User: The target is the DUF982 domain-containing protein from Rhizobium tubonense: MQEQNRPSLIFTARKSLWRWEIKRMLSDMDWSRGIYVSTTGAEVFQLIDNTRSALKLLMNAWPVSDGRQFVNAMVLCQSVLDGQLDPDRARDAFIEAAWEANVVVRERAKSHP

The starting antibody Fv, with heavy (HC) and light (LC) chains each numbered sequentially: VH: QVQLVQSGAEVKKPGSSVKVSCKASGGRIRLLLISWVRQAPGQGLEWMGWIYAVLDLANYAQKFQGRVIITADESSNTAYMELNSLKSEDTAVYYCAKLQKYYKDPGDYVLTLALDIWGQGTMVTVSS VL: DIVLTQTPLSLPVSLGDQASISCRSSQSLLSSNRSTYFHWYLQKPGQSPKLLIYKASNRESGVPDRFSGSGSGTDFTLKISRVEAEDLGVYFCSQARNRRSTTFGAGTKLELK

Folding the sequences together gives this model.
């Protein structure tokens, strides 16, 4: 069998990728319940259901450039993305930042137990 | 405390490229907003762009769009700035710097967006 | 693009003098929540720039209280109540109003007469 390198390389690469993928997967886990958000007030909503998307919105499209809850949400999102905090903690902080900024938020019931 | 240590001086010919490294310690490069700023001899500071690797986001000053590529490598904890098609006008000291996103007091965060930690600088000389 | 204009470009002083450096923005730097992302840096000879004042008026840790920043909107001032030898160098103002980019003033060289 002249494919010994393929299984060995895949196994070695899979092991190294496994540690990276586990950390990235944990940091990118969906929130237990997504949030519909409108930053324009025009009733056009987008679904935010993970920490990366929330942090991108805070950085790129947030209607205010400061605020206690805004900054706290960015900090907690970063802690989740560092693998140090439960993703739902960032979700809760994001909701508080939205209320502070008068960003419209709607929670949809998902069929989760 | 975060520290940023840059690669050594480089001498380049016009038309070539340079890739300057910026290694972080005391923090994960993936979670740092790293800006690149250059300073030609006797001149002021010129912002080139930034990277926020955890979000796969980078932004470049219009002047450098198309010539600069800013990247980060989490495994080596290092950010890189690559400048292509070098000209004599690109002779400068190149700095990496960390964007200060917040400063915490007990129960209160402040967003500053200042460049609070700077690398030592990398002299790039482009001789024609 | 926002242009920052510093005056003077060169400021000769004697030790113990009061010094005043101005920076004017081509556009207002006030955000919707009245935050101002305007900063001062000092670059001493042969060194990297160092953050001195953030958000117009806040001293960075370790910066002596003889430094003070003021202003809002378009006009900003850095004052040094009693210049010391360690204060010599080039002072740069900067702005990050849109949170996505930074621009700098041309610099003011504080030097001995």
């Amino acid at each position: 069998m002249q494919e010994q390198n393929r299984p060995s390389l895949i196994f070695t690469a899979r092991k190294s990728l496994w540690r990276w993928e586990i950390k990235r997967m944990l940091s990118d886990m969906d929130w237990s319940r997504g949030i519909y958000v409108s930053t324009t007030g025009a009733e056009v909503f987008q679904l935010i259901d993970n920490t990366r998307s929330a942090l991108k919105l805070l950085m790129n499209a947030w209607p205010v450039s400061d605020g206690r809850q805004f900054v706290n949400a960015m900090v907690l999102c970063q802690s989740v993305l560092d693998g140090q905090l439960d993703p739902d903690r960032a979700r809760d902080a994001f909701i508080e930042a939205a209320w502070e900024a008068n960003v419209v938020v709607r929670e949809r019931a998902k069929s989760h137990p | 405390q975060v520290q940023l240590v840059q690669s050594g001086a480089e001498v380049k010919k016009p038309g070539s490229s340079v890739k300057v490294s910026c290694k972080a310690s005391g923090g994960r490069i993936r979670l740092l907003l790293i800006s690149w700023v250059r300073q030609a001899p006797g001149q002021g500071l010129e912002w080139m762009g930034w990277i926020y690797a955890v979000l796969d986001l980078a932004n470049y000053a219009q002047k450098f769009q198309g010539r600069v590529i800013i990247t980060a490598d989490e495994s080596s904890n290092t950010a890189y700035m690559e400048l292509n098609s070098l000209k004599s006008e690109d002779t400068a000291v190149y700095y990496c710097a960390k964007l200060q996103k917040y400063y915490k007091d007990p129960g209160d965060y402040v967003l500053t967006l200042a460049l609070d930690i700077w690398g030592q600088g990398t002299m790039v000389t482009v001789s024609s | 693009d926002i242009v920052l204009t510093q005056t003077p470009l060169s400021l000769p002083v004697s030790l113990g003098d009061q010094a005043s450096i101005s920076c004017r923005s081509s556009q207002s730097l006030l955000s919707s929540n009245r935050s101002t992302y305007f900063h001062w840096y000092l670059q001493k000879p042969g060194q990297s720039p160092k953050l001195l004042i953030y958000k117009a008026s806040n001293r960075e840790s370790g910066v002596p209280d003889r430094f003070s920043g003021s202003g809002s909107g378009t006009d900003f001032t850095l004052k040094i109540s009693r210049v010391e030898a360690e204060d010599l160098g080039v002072y740069f103002c900067s702005q990050a109003r849109n949170r996505r980019s930074t621009t700098f003033g041309a610099g003011t060289k504080l030097e001995l007469k």

Expert: All structures and binding outcomes here are computed predictions, not measurements.

User: What does L to T at HC position 31 do?

Expert: Predicted binding stays about level, so the starting design remains the template. In CDR-H1, leucine rests against target L81 and D82, while threonine keeps only D82 and hydrogen-bonds to it. HC R30 gains a salt bridge to target D28, but HC R28 and K101 lose their bonds to target D82 and Q78, perhaps cancelling the gains.

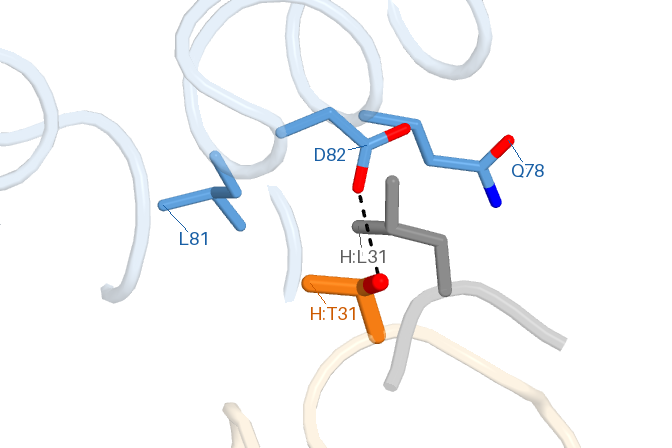
HC position 31, L (gray) to T (orange), with target Q78, L81 and D82 in blue. Here and below, any dashes link polar atoms that lie close in one sampled model; some don't hold up in repeat predictions, and the text doesn't count them.

User: And D to N at HC position 56, with L to S at HC position 111?

Expert: The modelled interface deteriorates sharply, leaving no reliable pose. HC D56 in CDR-H2 forms a salt bridge with target R52, and HC L111 in CDR-H3 meets target V71. Losing either the charge or the hydrophobic contact could be responsible.

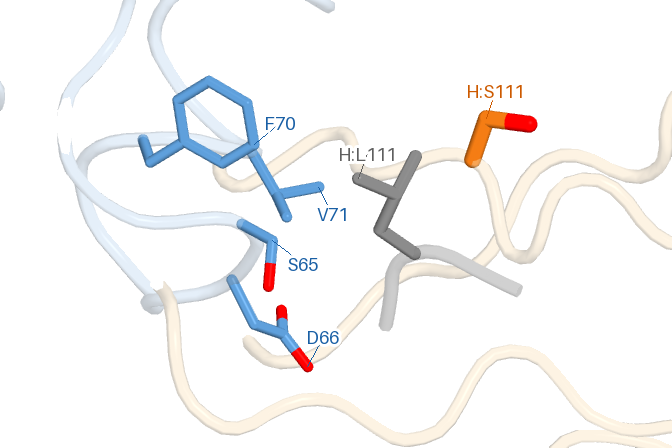
L to S at HC position 111, overlaid on the template pose near target F70 and V71.

User: What about L to N at HC position 31 and S to L at LC position 31?

Expert: This pair is predicted to impair binding severely. In the template, HC L31 contacts target L81 and D82, while LC S31 in CDR-L1 only grazes target S65. The variant's placement is too uncertain to show why it suffers.

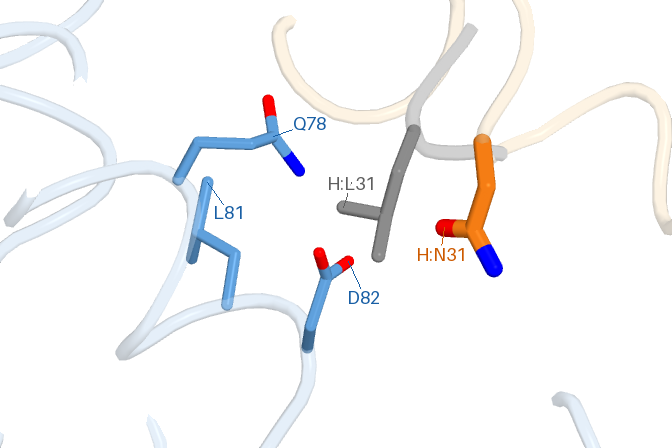
L to N at HC position 31, beside target Q78, L81 and D82.

User: How do Y to D at HC position 52 and L to T at HC position 55 fare?

Expert: Predicted binding falls steeply, with no dependable pose. HC Y52 lies against target L55 and M59 and hydrogen-bonds to Q78, while HC L55 covers target L55 and K56. Shorter, more polar residues in CDR-H2 probably suit this partly hydrophobic patch poorly.

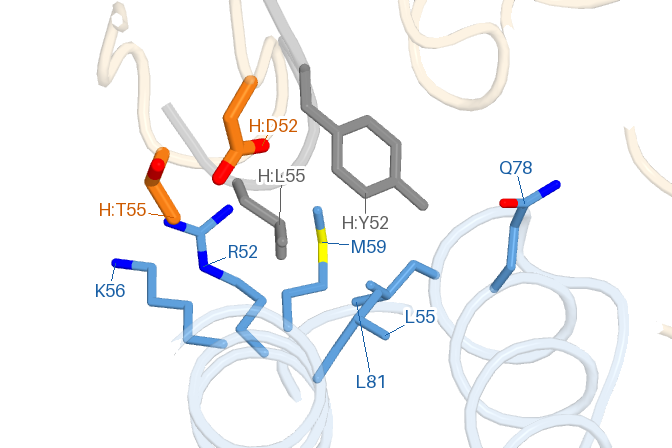
Y to D at HC position 52 and L to T at 55, overlaid near target L55, M59 and Q78.

User: What follows from L to H at HC position 55 and S to N at LC position 35?

Expert: The modelled interface deteriorates greatly, and the pose becomes uncertain. Histidine may disturb the leucine's fit against target L55 and K56, or asparagine may disrupt the CDR-L1 serine's hydrogen bond to target D66. This trial cannot separate them.

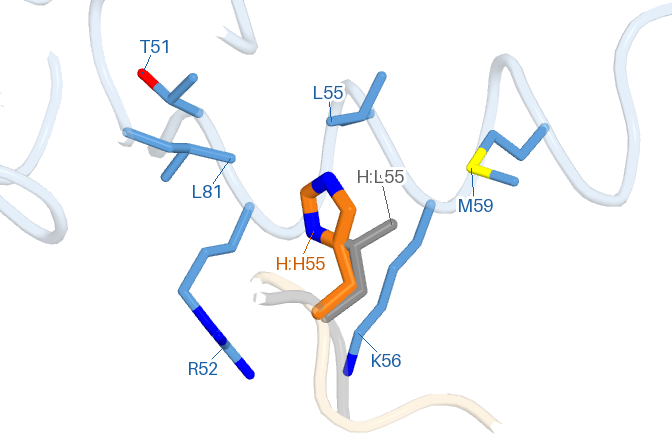
L to H at HC position 55, overlaid near target R52, L55 and K56.

User: And Y to A at HC position 52 alone?

Expert: It is predicted to impair binding greatly. No trustworthy pose emerges, plausibly because a methyl group can neither replace the ring against target L55 and M59 nor hydrogen-bond to Q78.

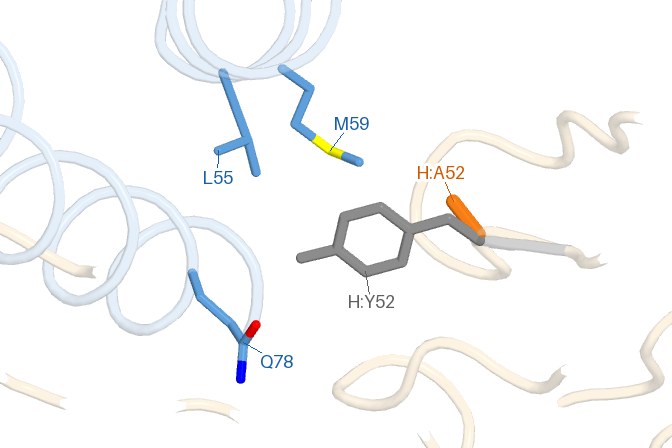
Y to A at HC position 52, overlaid near target L55, M59 and Q78.

User: What about Y to K at HC position 52?

Expert: The modelled interface improves, and this becomes the template. Lysine gives up target L55 but keeps the M59 contact and Q78 hydrogen bond, as suits a long carbon chain ending in an amine. HC L55 gains a backbone hydrogen bond to target K56, HC L57 meets target N60, and HC K101 replaces HC R28 in a salt bridge to target D82. These gains may outweigh the contacts CDR-H1 loses with target L81 and D82.

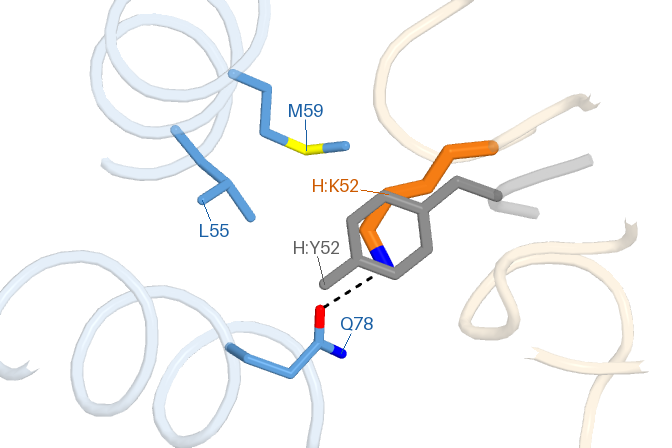
Y to K at HC position 52, beside target L55, M59 and Q78.

User: What does Y to N at HC position 102 do?

Expert: It is predicted to impair binding. This CDR-H3 tyrosine lies along target helix residues V75, Q78 and S79, hydrogen-bonding to S79. Asparagine hardly reaches them, suggesting that side-chain size matters here.

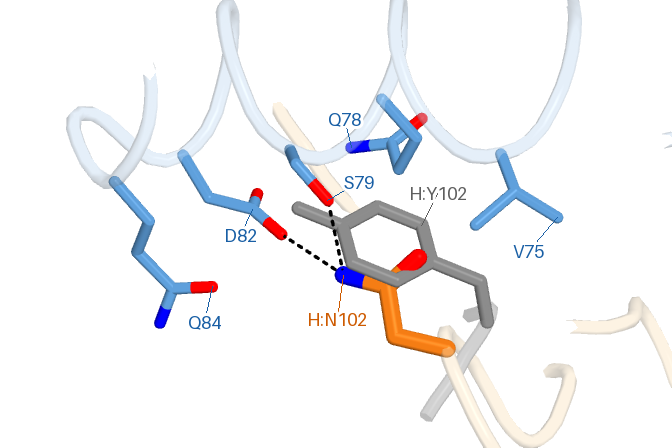
Y to N at HC position 102, beside target V75, Q78 and S79.

User: And L to A at HC position 111?

Expert: The modelled interface deteriorates. In this template leucine rests on target M74, whereas alanine merely brushes V71 and V75, probably leaving hydrophobic surface uncovered. HC Y102 also loses its hydrogen bond to target S79.

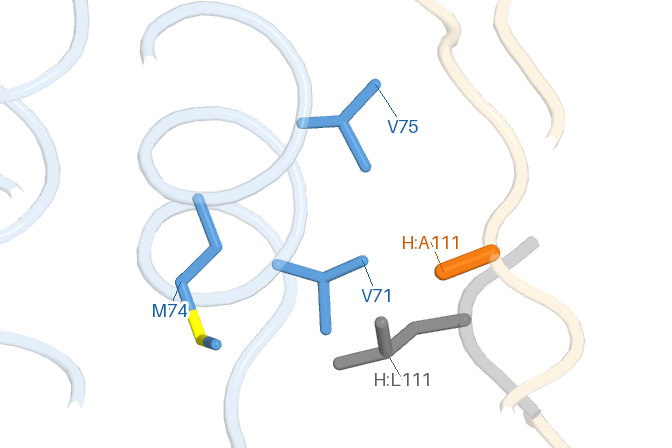
L to A at HC position 111, beside target V71, M74 and V75.

User: How about L to F at HC position 31 with W to F at HC position 50?

Expert: Predicted binding is much impaired, with no settled pose. HC L31 now only skims the target, while HC W50 in CDR-H2 presses against target M59. Crowding at 31 or reduced coverage at 50 could each contribute.

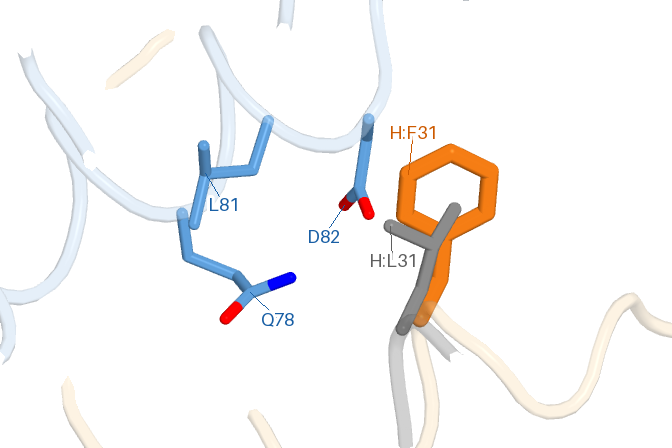
L to F at HC position 31, overlaid near target Q78, L81 and D82.

User: What happens with Y to D at HC position 102?

Expert: The change is predicted to impair binding. Of tyrosine's contacts with target V75, Q78 and S79, aspartate retains only a faint touch on V75. Like asparagine, it seems too small. HC D108 also loses its salt bridge to target R68.

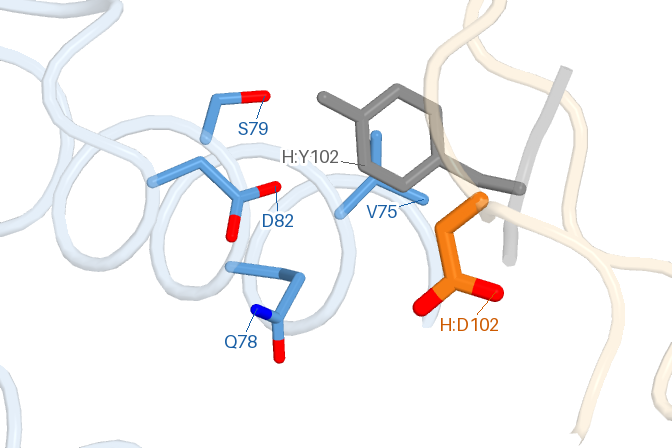
Y to D at HC position 102, beside target V75, Q78 and S79.

User: And D to K at HC position 56?

Expert: The modelled interface deteriorates severely, and no reliable pose remains. Aspartate makes little contact with target R52 and K56 in this template, but both are positively charged and may repel lysine.

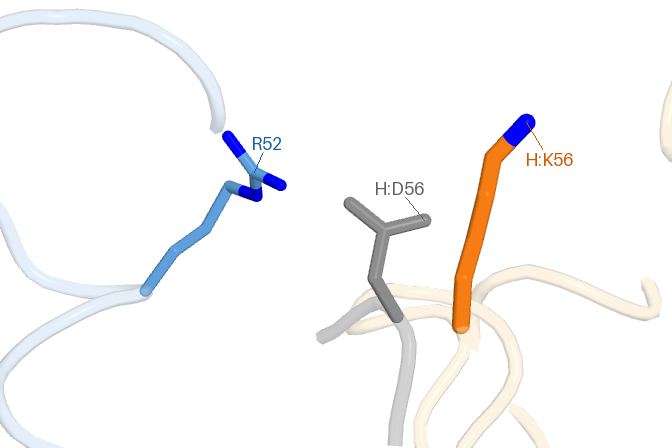
D to K at HC position 56, overlaid near target R52.

User: What about D to E at HC position 108 and N to L at LC position 98?

Expert: Together they are predicted to improve binding, and both enter the template. HC E108 only grazes target R68, giving up aspartate's salt bridge. In CDR-L3, LC L98 settles against target M59, where asparagine has no steady contact. LC R99 trades target S65 and F70 for M59, N60 and a hydrogen bond to the W62 backbone. Better burial of M59 is a plausible explanation, though neither change is tested alone.

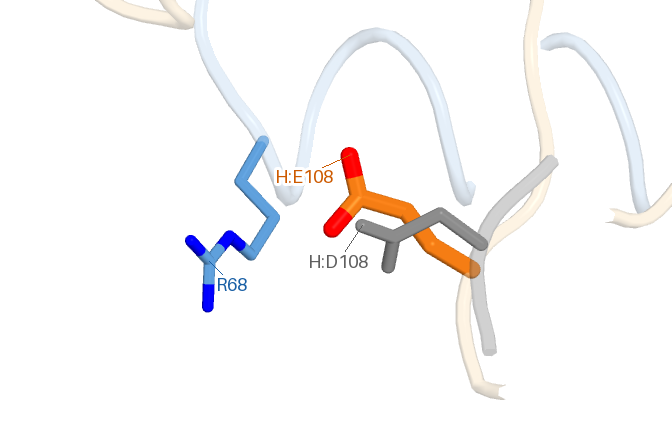
D to E at HC position 108, beside target R68.

User: How do K to L at HC position 52 and Y to W at HC position 102 fare?

Expert: Predicted binding drops sharply, and the antibody cannot be placed reliably. Leucine cannot supply lysine's hydrogen bond to target Q78, and tryptophan may fit tyrosine's place along target V75, Q78 and S79 poorly. Either could be the cause.

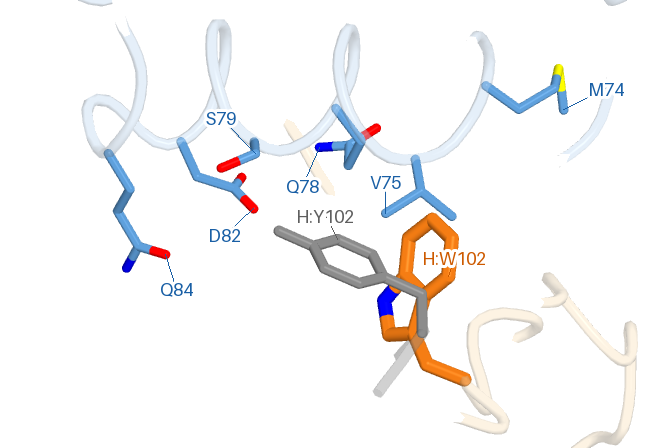
Y to W at HC position 102, overlaid near target V75, Q78 and S79.

User: And Y to L at HC position 102 with Y to F at HC position 109?

Expert: The modelled interface is about as good as before, so the template stays. HC L102 loses tyrosine's hold on the helix, while the ring at HC 109 keeps target V75 and exchanges L76 for Q78. New contacts from HC K101 and Y103 to target D82 may compensate.

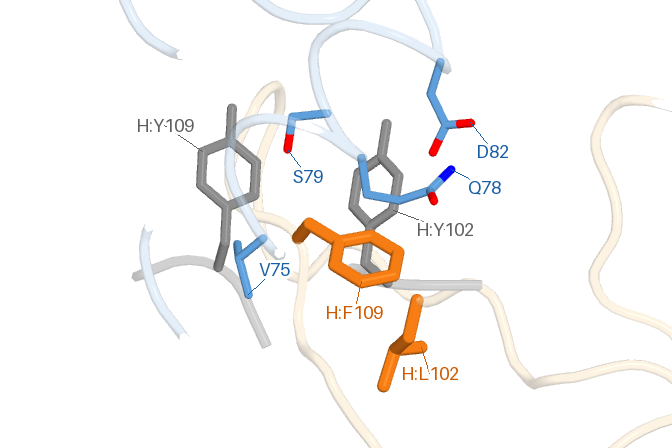
Y to L at HC position 102 and Y to F at 109, with the template overlaid on the new pose near target V75, Q78 and D82.

User: What about L to F at HC position 55 and Y to H at HC position 102?

Expert: The modelled interface deteriorates greatly, and the pose shifts. Phenylalanine keeps leucine's target neighbours R52, L55 and K56 and adds M59, but histidine holds none of tyrosine's contacts. HC L31 loses target Q78 and L81, and HC Y109 loses target L76. Similar losses are tolerated in the previous trial, so contacts alone do not explain this drop.

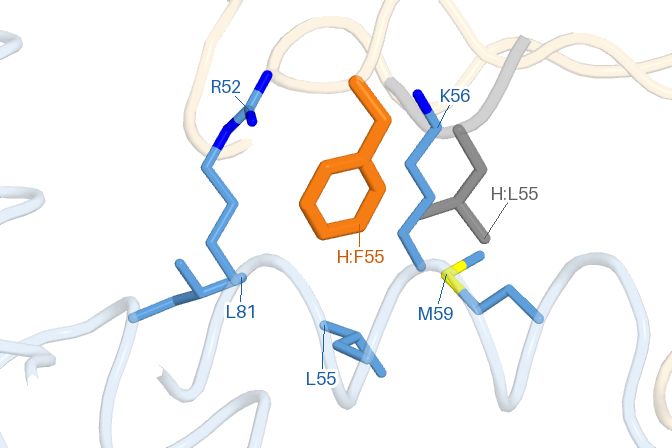
L to F at HC position 55, beside target R52, L55, K56 and M59.

User: Which design is best overall?

Expert: It carries Y to K at HC position 52, D to E at HC position 108 and N to L at LC position 98. Its interface is confidently modelled, and its predicted binding is far better than the starting design's.

Its sequence: VH: QVQLVQSGAEVKKPGSSVKVSCKASGGRIRLLLISWVRQAPGQGLEWMGWIKAVLDLANYAQKFQGRVIITADESSNTAYMELNSLKSEDTAVYYCAKLQKYYKDPGEYVLTLALDIWGQGTMVTVSS VL: DIVLTQTPLSLPVSLGDQASISCRSSQSLLSSNRSTYFHWYLQKPGQSPKLLIYKASNRESGVPDRFSGSGSGTDFTLKISRVEAEDLGVYFCSQARLRRSTTFGAGTKLELK

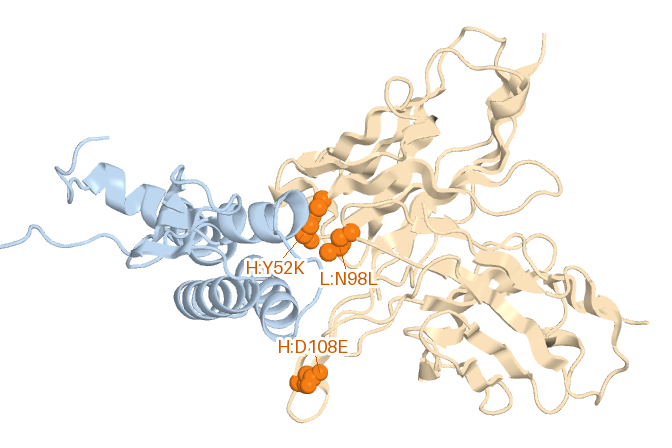
The final complex, with the target pale blue, the binder pale orange and the changed side chains as orange spheres.

User: What does this target want from a binder?

Expert: The predictions favor surrounding target M59 with large side chains: HC W50 and K52, and LC L98 and R99. HC position 52 appears to need both reach and a hydrogen-bonding tip for target Q78. Nearby, they favor leucine at HC 55 against target L55, and aspartate at HC 56 facing target R52.

Along the target helix from V71 to S79, they favor bulky hydrophobic or aromatic residues: HC Y102, Y109 and L111. Leucine at HC 102 is tolerated alongside HC F109, and the salt bridge to target R68 appears dispensable. The predictions argue against alanine at HC 52 or 111, short polar residues at HC 102, and positive charge at HC 56.